# Mutational analysis of a minibinder against ribosomal protein uL29

The target is the large ribosomal subunit protein uL29 from Chloroflexota: MKVQEVRSLDDQQIEEEIQKSYRELMSLRFKAATNQVTDTNEPNNVRKTLARLYTVKREREILGETNG

The starting design is a minibinder of 85 residues: SDRAEIMRLLKRLQRVATDERPDIDEIIQISRRLVELLSKMIPPGDGRRLARMLREAERVEGRTEKFYALVDFILTMLDIIIANQ

Predicted complex (target, then binder):
């Protein structure tokens, strides 16, 4: 998920996407550990999405604390 | 065999941990058995690390926080398994 897409999400949607990304990352790692075929680039894409989600989440928490 | 039981437990853990509403107690139960079995066949340092991470995750209060601690444990365990294949 690109940064622009992440920034269009509300706070609840960001939390949902974080949980979805962890489930996807776990699923890919389980497939690798159980010798199932997997795309070796997919885990890196999920990690990039997680980093972007946490960046926006952190920014909104700081702004909320400052504005509240 | 231990390898076959590990494989069955990994597939079960995959289903439970990737569910939209994961059963935290079941994740812990499966993880305890996996650490026990894995400790027989991975480097002792890795076994001690996994056991410590699981104990620390079990102590975390709050369902969401505990789940994320368990995710961290699971991803570490899977990396160790992959590295020892």
């Amino acid at each position: 998920m690109k940064v622009q897409e992440v920034r269009s999400l509300d706070d609840q949607q960001i939390e949902e996407e974080i949980q979805k990304s962890y489930r996807e990352l776990m699923s890919l790692r389980f497939k690798a550990a159980t010798n199932q075929v997997t795309d070796t680039n997919e885990p890196n894409n999920v990690r990039k999405t997680l980093a972007r989600l946490y960046t926006v989440k952190r920014e909104r928490e700081i702004l909320g604390e400052t504005n509240g | 065999s231990d390898r076959a039981e590990i494989m069955r437990l990994l597939k079960r853990l995959q289903r439970v941990a990737t569910d939209e509403r994961p059963d935290i107690d079941e994740i812990i139960q499966i993880s305890r058995r996996l650490v026990e079995l894995l400790s027989k066949m991975i480097p002792p340092g890795d076994g001690r690390r996994l056991a410590r991470m699981l104990r620390e995750a079990e102590r975390v209060e709050g369902r969401t926080e505990k789940f994320y601690a368990l995710v961290d444990f699971i991803l570490t365990m899977l990396d160790i398994i992959i590295a020892n294949q």

The site lies mainly along one target helix. It runs from Glu15 and Gln19, through a hydrophobic stretch formed by Tyr22, Leu25, Met26 and Phe30, to Ala33 and Thr34, with Arg23 and Arg29 on its flanks. The starting binder meets this surface with helices 1 and 4. All structures and binding outcomes described here are computed, and none is measured in the laboratory. Each trial mutates the best design so far, called the incumbent, and is compared with it.

## Trial 1: Y68S

Binder Tyr68, in helix 4, hydrogen bonds to target Glu15 and lies against Ile18, Gln19 and Tyr22. The Y68S variant's predicted binding underperforms that of the incumbent. Serine keeps no persistent contact, probably because it is too short to reach Glu15 or cover the surface that the ring occupied.

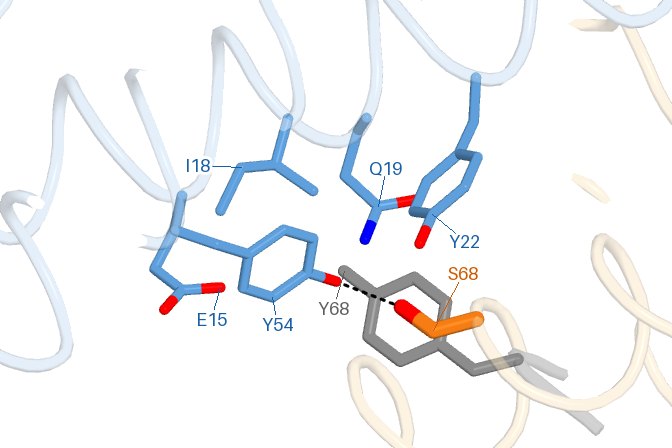
Y68S with target Glu15, Ile18, Gln19 and Tyr22, showing the old side chain in gray, the new in orange and target residues in blue. These views use one predicted model apiece and draw its polar contacts as dashes; the text follows the consensus of the predictions, so the two can differ.

## Trial 2: E20Q

Glu20, in a binder loop, only grazes target Arg23. With E20Q, computed affinity holds, and the incumbent stays. The glutamine has no lasting partner, while binder Leu75 gains contact with target Tyr22. The negative charge at position 20 seems to contribute little.

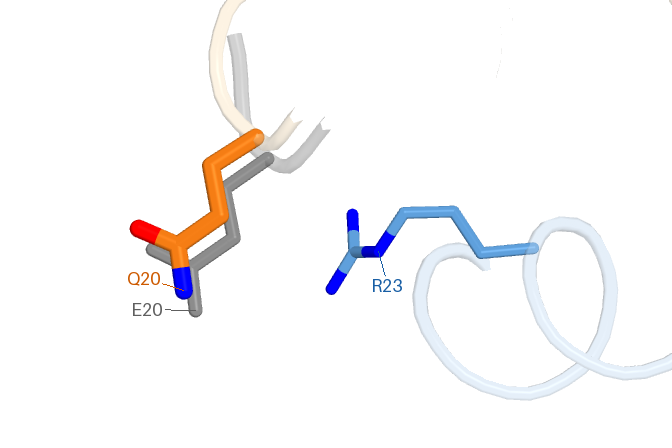
E20Q with target Arg23.

## Trial 3: F67W

Here F67W is examined, at a helix 4 position where phenylalanine only brushes target Met26. Predicted binding is enhanced, and the variant becomes the incumbent. Tryptophan rests against target Gln19, Tyr22 and Arg23, suggesting that its larger ring buries surface beyond the reach of phenylalanine.

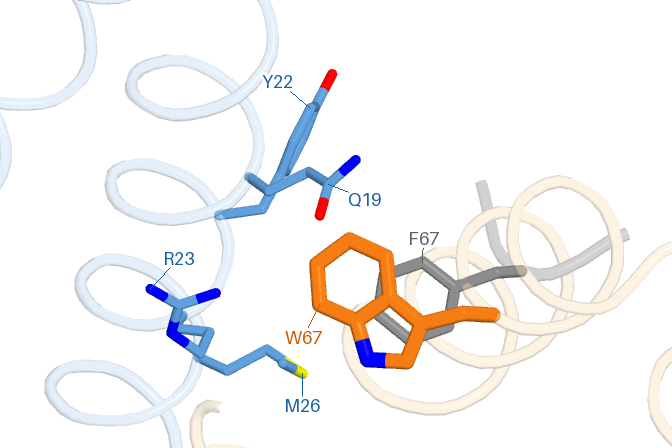
F67W with target Gln19, Tyr22, Arg23 and Met26.

## Trial 4: Q14W

Binder Gln14, in helix 1, touches target Phe30 and hydrogen bonds to Gln36. The modelled affinity conferred by Q14W roughly equals that of the incumbent, so the mutation is set aside. Tryptophan hydrogen bonds to target Ser27 and covers Ser27, Phe30 and Lys31, gains that may merely offset the lost bond to Gln36.

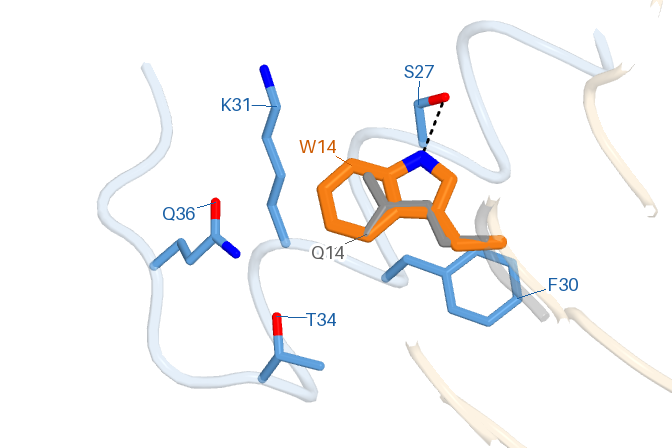
Q14W with target Ser27, Phe30, Lys31 and Gln36.

## Trial 5: Q14W, V71A and L75I

Q14W again replaces the glutamine facing target Phe30 and Gln36, now alongside V71A and L75I in helix 4. Binder Val71 and Leu75 both touch target Tyr22 and Met26, and the leucine also reaches Leu25 and Arg29. Together the mutations strengthen predicted binding, and all three join F67W in the incumbent.

Binder Trp14 again engages target Ser27, Phe30 and Lys31, adding Gln36. The alanine keeps valine's partners, while the isoleucine gives up only target Arg29. Elsewhere, binder Thr18 and Asp19 gain backbone hydrogen bonds to target Arg23, and binder Trp67 reaches target Met26. The reshaped helix 4 face may let the binder settle closer, although no single mutation can be credited.

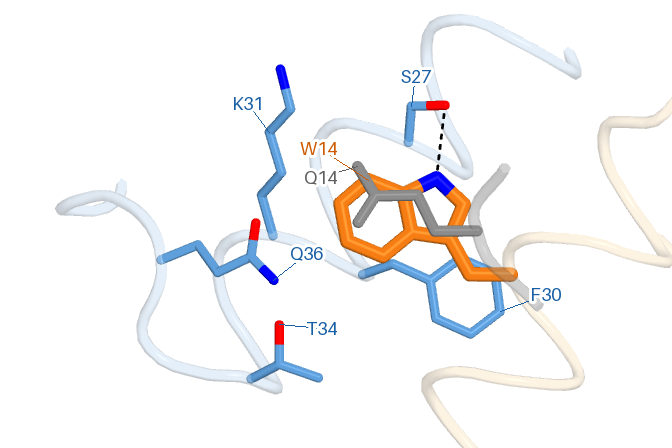
Q14W in the triple variant, with target Ser27, Phe30, Lys31 and Gln36.

## Trial 6: M7V, T64N and A71W

Binder Met7, in helix 1, touches target Thr34. In helix 4, Thr64 skims target Glu15 and Gln19, and Ala71 sits against target Tyr22 and Met26. Predicted binding under M7V, T64N and A71W is severely impaired. No reliable arrangement of the complex emerges. Tryptophan may overfill the space at position 71, but the other mutations cannot be excluded as causes.

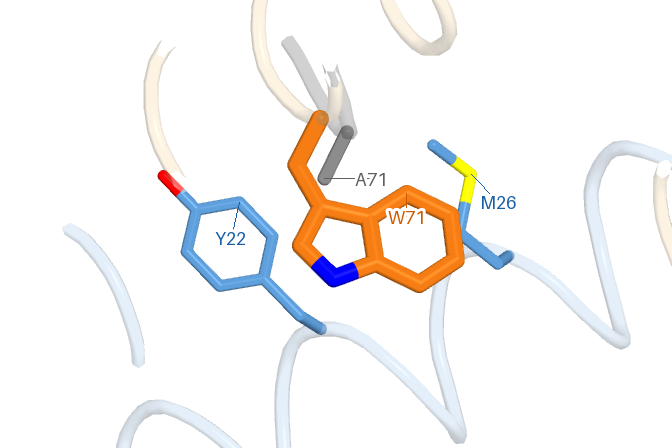
A71W with target Tyr22 and Met26.

## Trial 7: E65R, D72M and L78D

In binder helix 4, Glu65 has no regular partner, Asp72 touches and hydrogen bonds to target Tyr22, and Leu78 lies against target Arg29 and Phe30. In modelled binding, the variant carrying E65R, D72M and L78D greatly underperforms the incumbent. Its placement on the target is uncertain. A carboxylate beside target Phe30 could be costly to bury, although this trial does not isolate that effect.

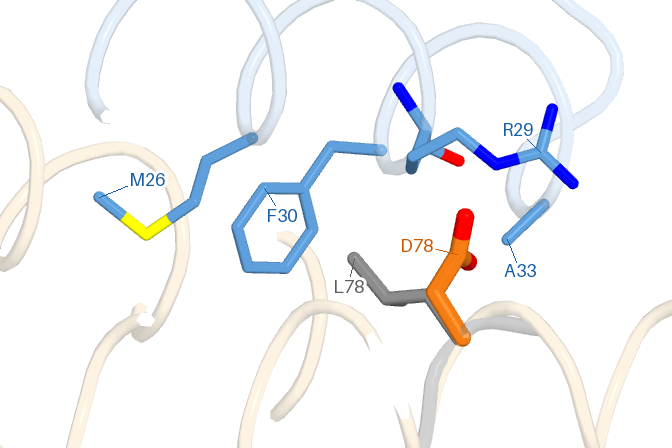
L78D overlaid on the incumbent's pose, with target Met26, Arg29, Phe30 and Ala33.

## Trial 8: L78R

L78R alone replaces the same leucine next to target Arg29 and Phe30. As a result, predicted affinity decreases sharply. Again no dependable complex is obtained. Arginine would bring positive charge close to target Arg29, but since the variant with aspartate also fares badly, loss of hydrophobic packing is the simpler inference.

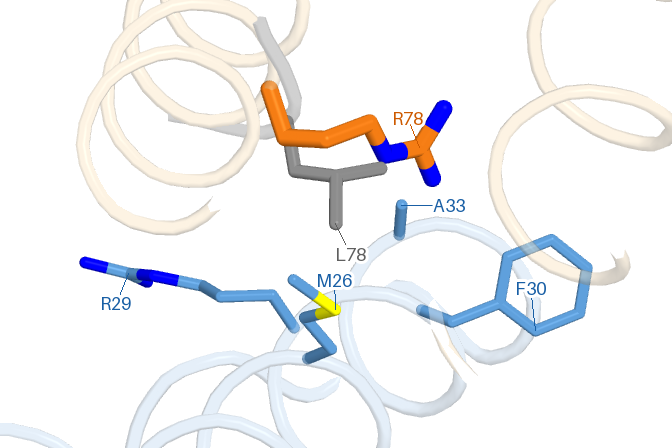
L78R with target Met26, Arg29, Phe30 and Ala33.

## Trial 9: I81L

Here I81L is examined, late in helix 4, where isoleucine makes marginal contact with target Ala33. Computed binding is essentially unaffected, and the mutation is not kept. Leucine forms no stable contact, consistent with a position at the rim of the interface.

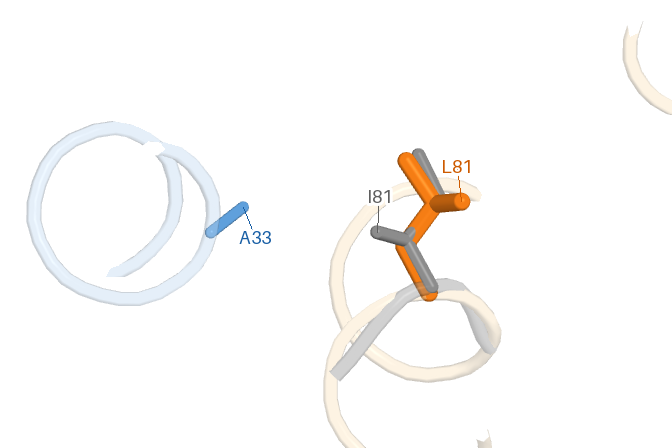
I81L with target Ala33.

## Trial 10: W14E, W67L and A71V

Binder Trp14 engages target Ser27, Phe30, Lys31 and Gln36, while binder Trp67 spans target Gln19, Tyr22, Arg23 and Met26. Binder Ala71 faces target Tyr22 and Met26. The predicted affinity conferred by W14E, W67L and A71V trails far behind that of the incumbent.

Glutamate still touches target Phe30 and forms a salt bridge with Lys31. Valine keeps alanine's partners, but leucine disengages. Both backbone bonds to target Arg23 disappear, as does the packing of binder Asp72 against target Tyr22. The new salt bridge apparently cannot compensate for these combined losses.

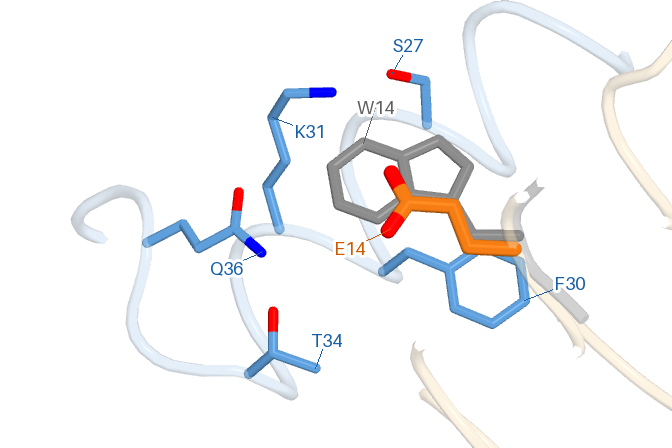
W14E with target Ser27, Phe30, Lys31 and Gln36.

## Trial 11: D19N

Asp19, in a binder loop, hydrogen bonds through its backbone to target Arg23. D19N leaves expected binding about unchanged and is not carried forward. Asparagine keeps the bond, presumably because a main-chain interaction depends little on side-chain charge.

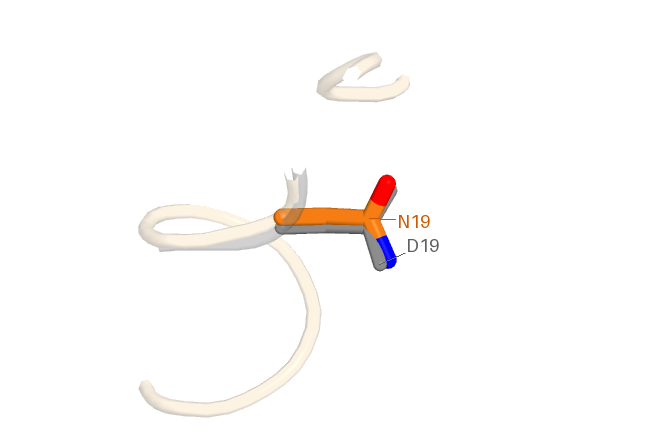
Close-up of D19N in the binder.

## Trial 12: W14Y, Y68R and I75L

Binder Trp14 bonds to target Ser27 and covers the patch around Phe30. Binder Tyr68 bonds to target Glu15 beside Ile18, Gln19 and Tyr22, and binder Ile75 touches target Tyr22, Leu25 and Met26. Modelled binding under W14Y, Y68R and I75L is greatly impaired.

The new tyrosine retains target Ser27 and Phe30 but loses Lys31 and Gln36. The new leucine adds target Arg29, while binder Leu10 leaves target Thr34. Arginine forms a salt bridge with target Glu15 and hydrogen bonds to its backbone and to Gln19, yet also approaches target Lys57. Repulsion there and reduced coverage at position 14 may outweigh the polar gains.

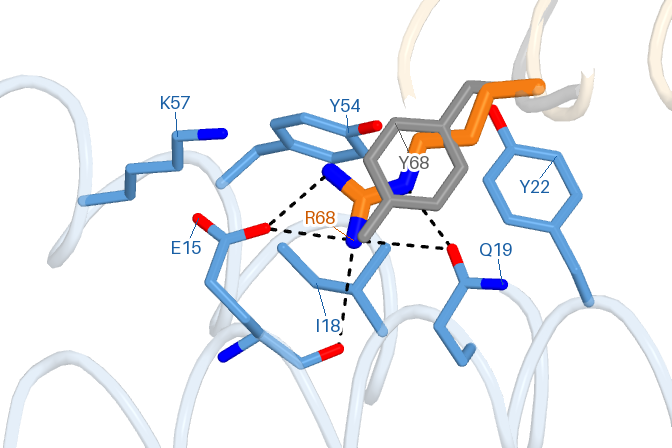
Y68R with target Glu15, Ile18, Gln19, Tyr22 and Lys57.

## Trial 13: A71R, D72E and D79E

In binder helix 4, Ala71 touches target Tyr22 and Met26, Asp72 bonds to that tyrosine, and Asp79 forms salt bridges with target Arg29 and Arg47. The variant with A71R, D72E and D79E underperforms the incumbent in predicted binding.

All three positions keep their partners. The new arginine also bonds to target Gln19, and binder Glu79 and Ile82 lean against target Arg29. However, binder Trp14 loses target Ser27, and binder Thr18 loses its backbone bond to target Arg23. Longer side chains on helix 4 may therefore displace helix 1.

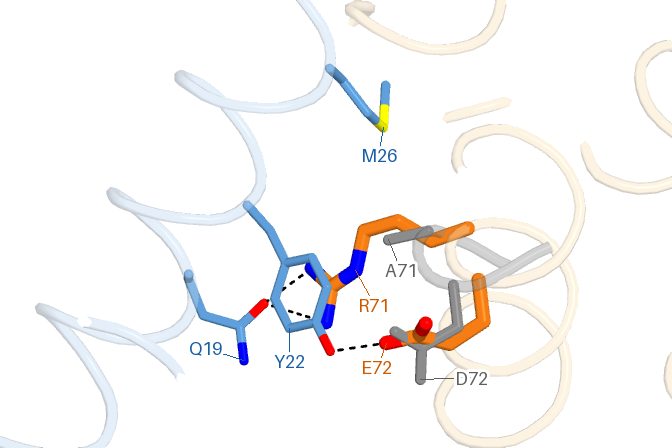
A71R and D72E with target Gln19, Tyr22 and Met26.

## Trial 14: W14L, W67N and Q85L

Binder Trp14 and Trp67 cover the patches around target Phe30 and Tyr22 respectively, and the binder's terminal Gln85 bonds to the backbone of target Ala33. As a result of W14L, W67N and Q85L, computed affinity decreases steeply. Binder Leu14 touches only target Phe30, and the other new residues disengage. Binder Ala17 and Thr18 lose target Met26, and the threonine's backbone bond to target Arg23 breaks. As in trial 10, removing both large rings plausibly loosens neighbouring contacts, though Q85L may contribute.

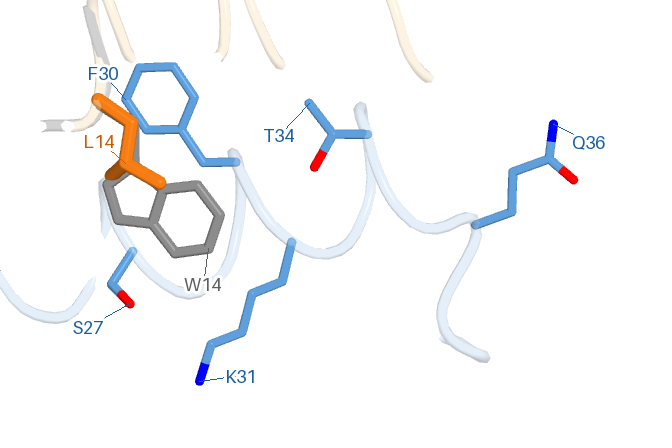
W14L with target Ser27, Phe30, Lys31 and Gln36.

## Trial 15: A71G

Here A71G is examined, removing the methyl group that meets target Tyr22 and Met26. Predicted binding is greatly diminished. Glycine scarcely reaches either residue, and binder Ala17 loses target Met26. The mutation probably leaves a cavity, and glycine's flexibility may also destabilize helix 4.

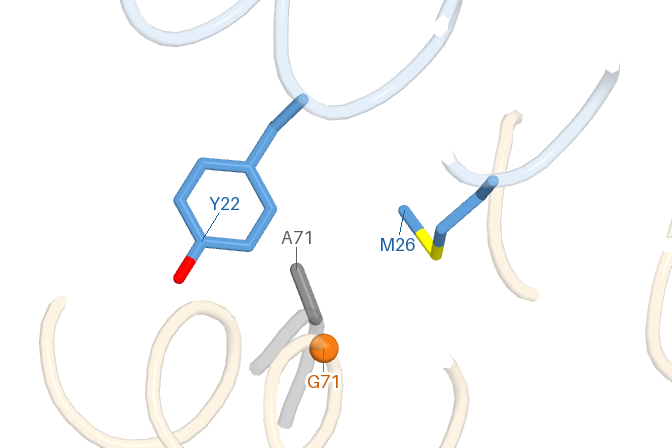
A71G with target Tyr22 and Met26.

## Trial 16: L10Q

Binder Leu10, in helix 1, rests on target Thr34. The modelled affinity conferred by L10Q about equals that of the incumbent, which is retained. Glutamine preserves the contact, although binder Trp14 loses target Gln36. Position 10 appears to tolerate a polar side chain.

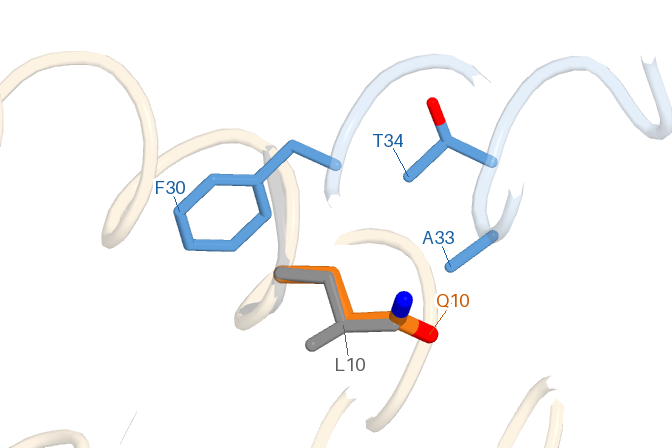
L10Q with target Phe30, Ala33 and Thr34.

## The final design and the preferences of the site

The best design comes from trial 5, carries Q14W, F67W, V71A and L75I, and is predicted to bind far better than the starting design: SDRAEIMRLLKRLWRVATDERPDIDEIIQISRRLVELLSKMIPPGDGRRLARMLREAERVEGRTEKWYALADFIITMLDIIIANQ

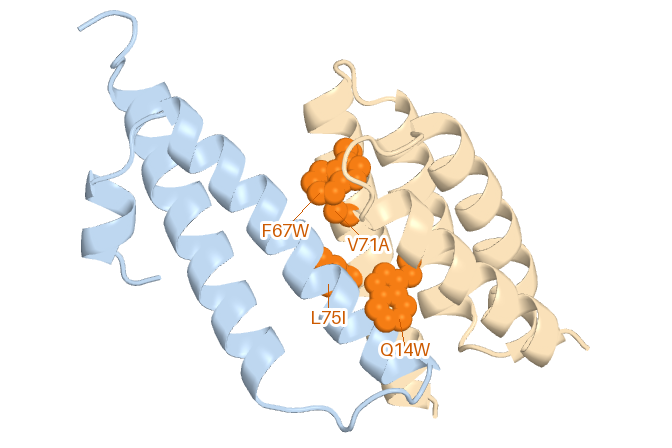
The final complex, with the target in pale blue, the binder in pale orange and the mutated side chains as orange spheres.

The predictions favor a hydrophobic binder face over target Tyr22, Met26 and Phe30, flanked by large aromatic residues. Single mutations support binder Trp67 and Tyr68 around target Tyr22, binder Leu78 beside target Phe30, and alanine over glycine at position 71. Binder Trp14, Ala71 and Ile75 are favored as a set, with Trp14 alone giving no clear gain. In the confidently modelled final interface, polar contacts border this core, joining binder Asp72 to target Tyr22, binder Asp79 to target Arg29 and Arg47, and the binder backbone at positions 18 and 19 to target Arg23.

Binder positions 10, 19, 20 and 81 tolerate the substitutions tried. The predictions disfavor serine at 68, glycine at 71 and arginine at 78. On the less direct evidence of combined mutations, they also disfavor aspartate at 78, bulky residues at 71, positive charge near target Lys57, and replacing both tryptophans with smaller side chains.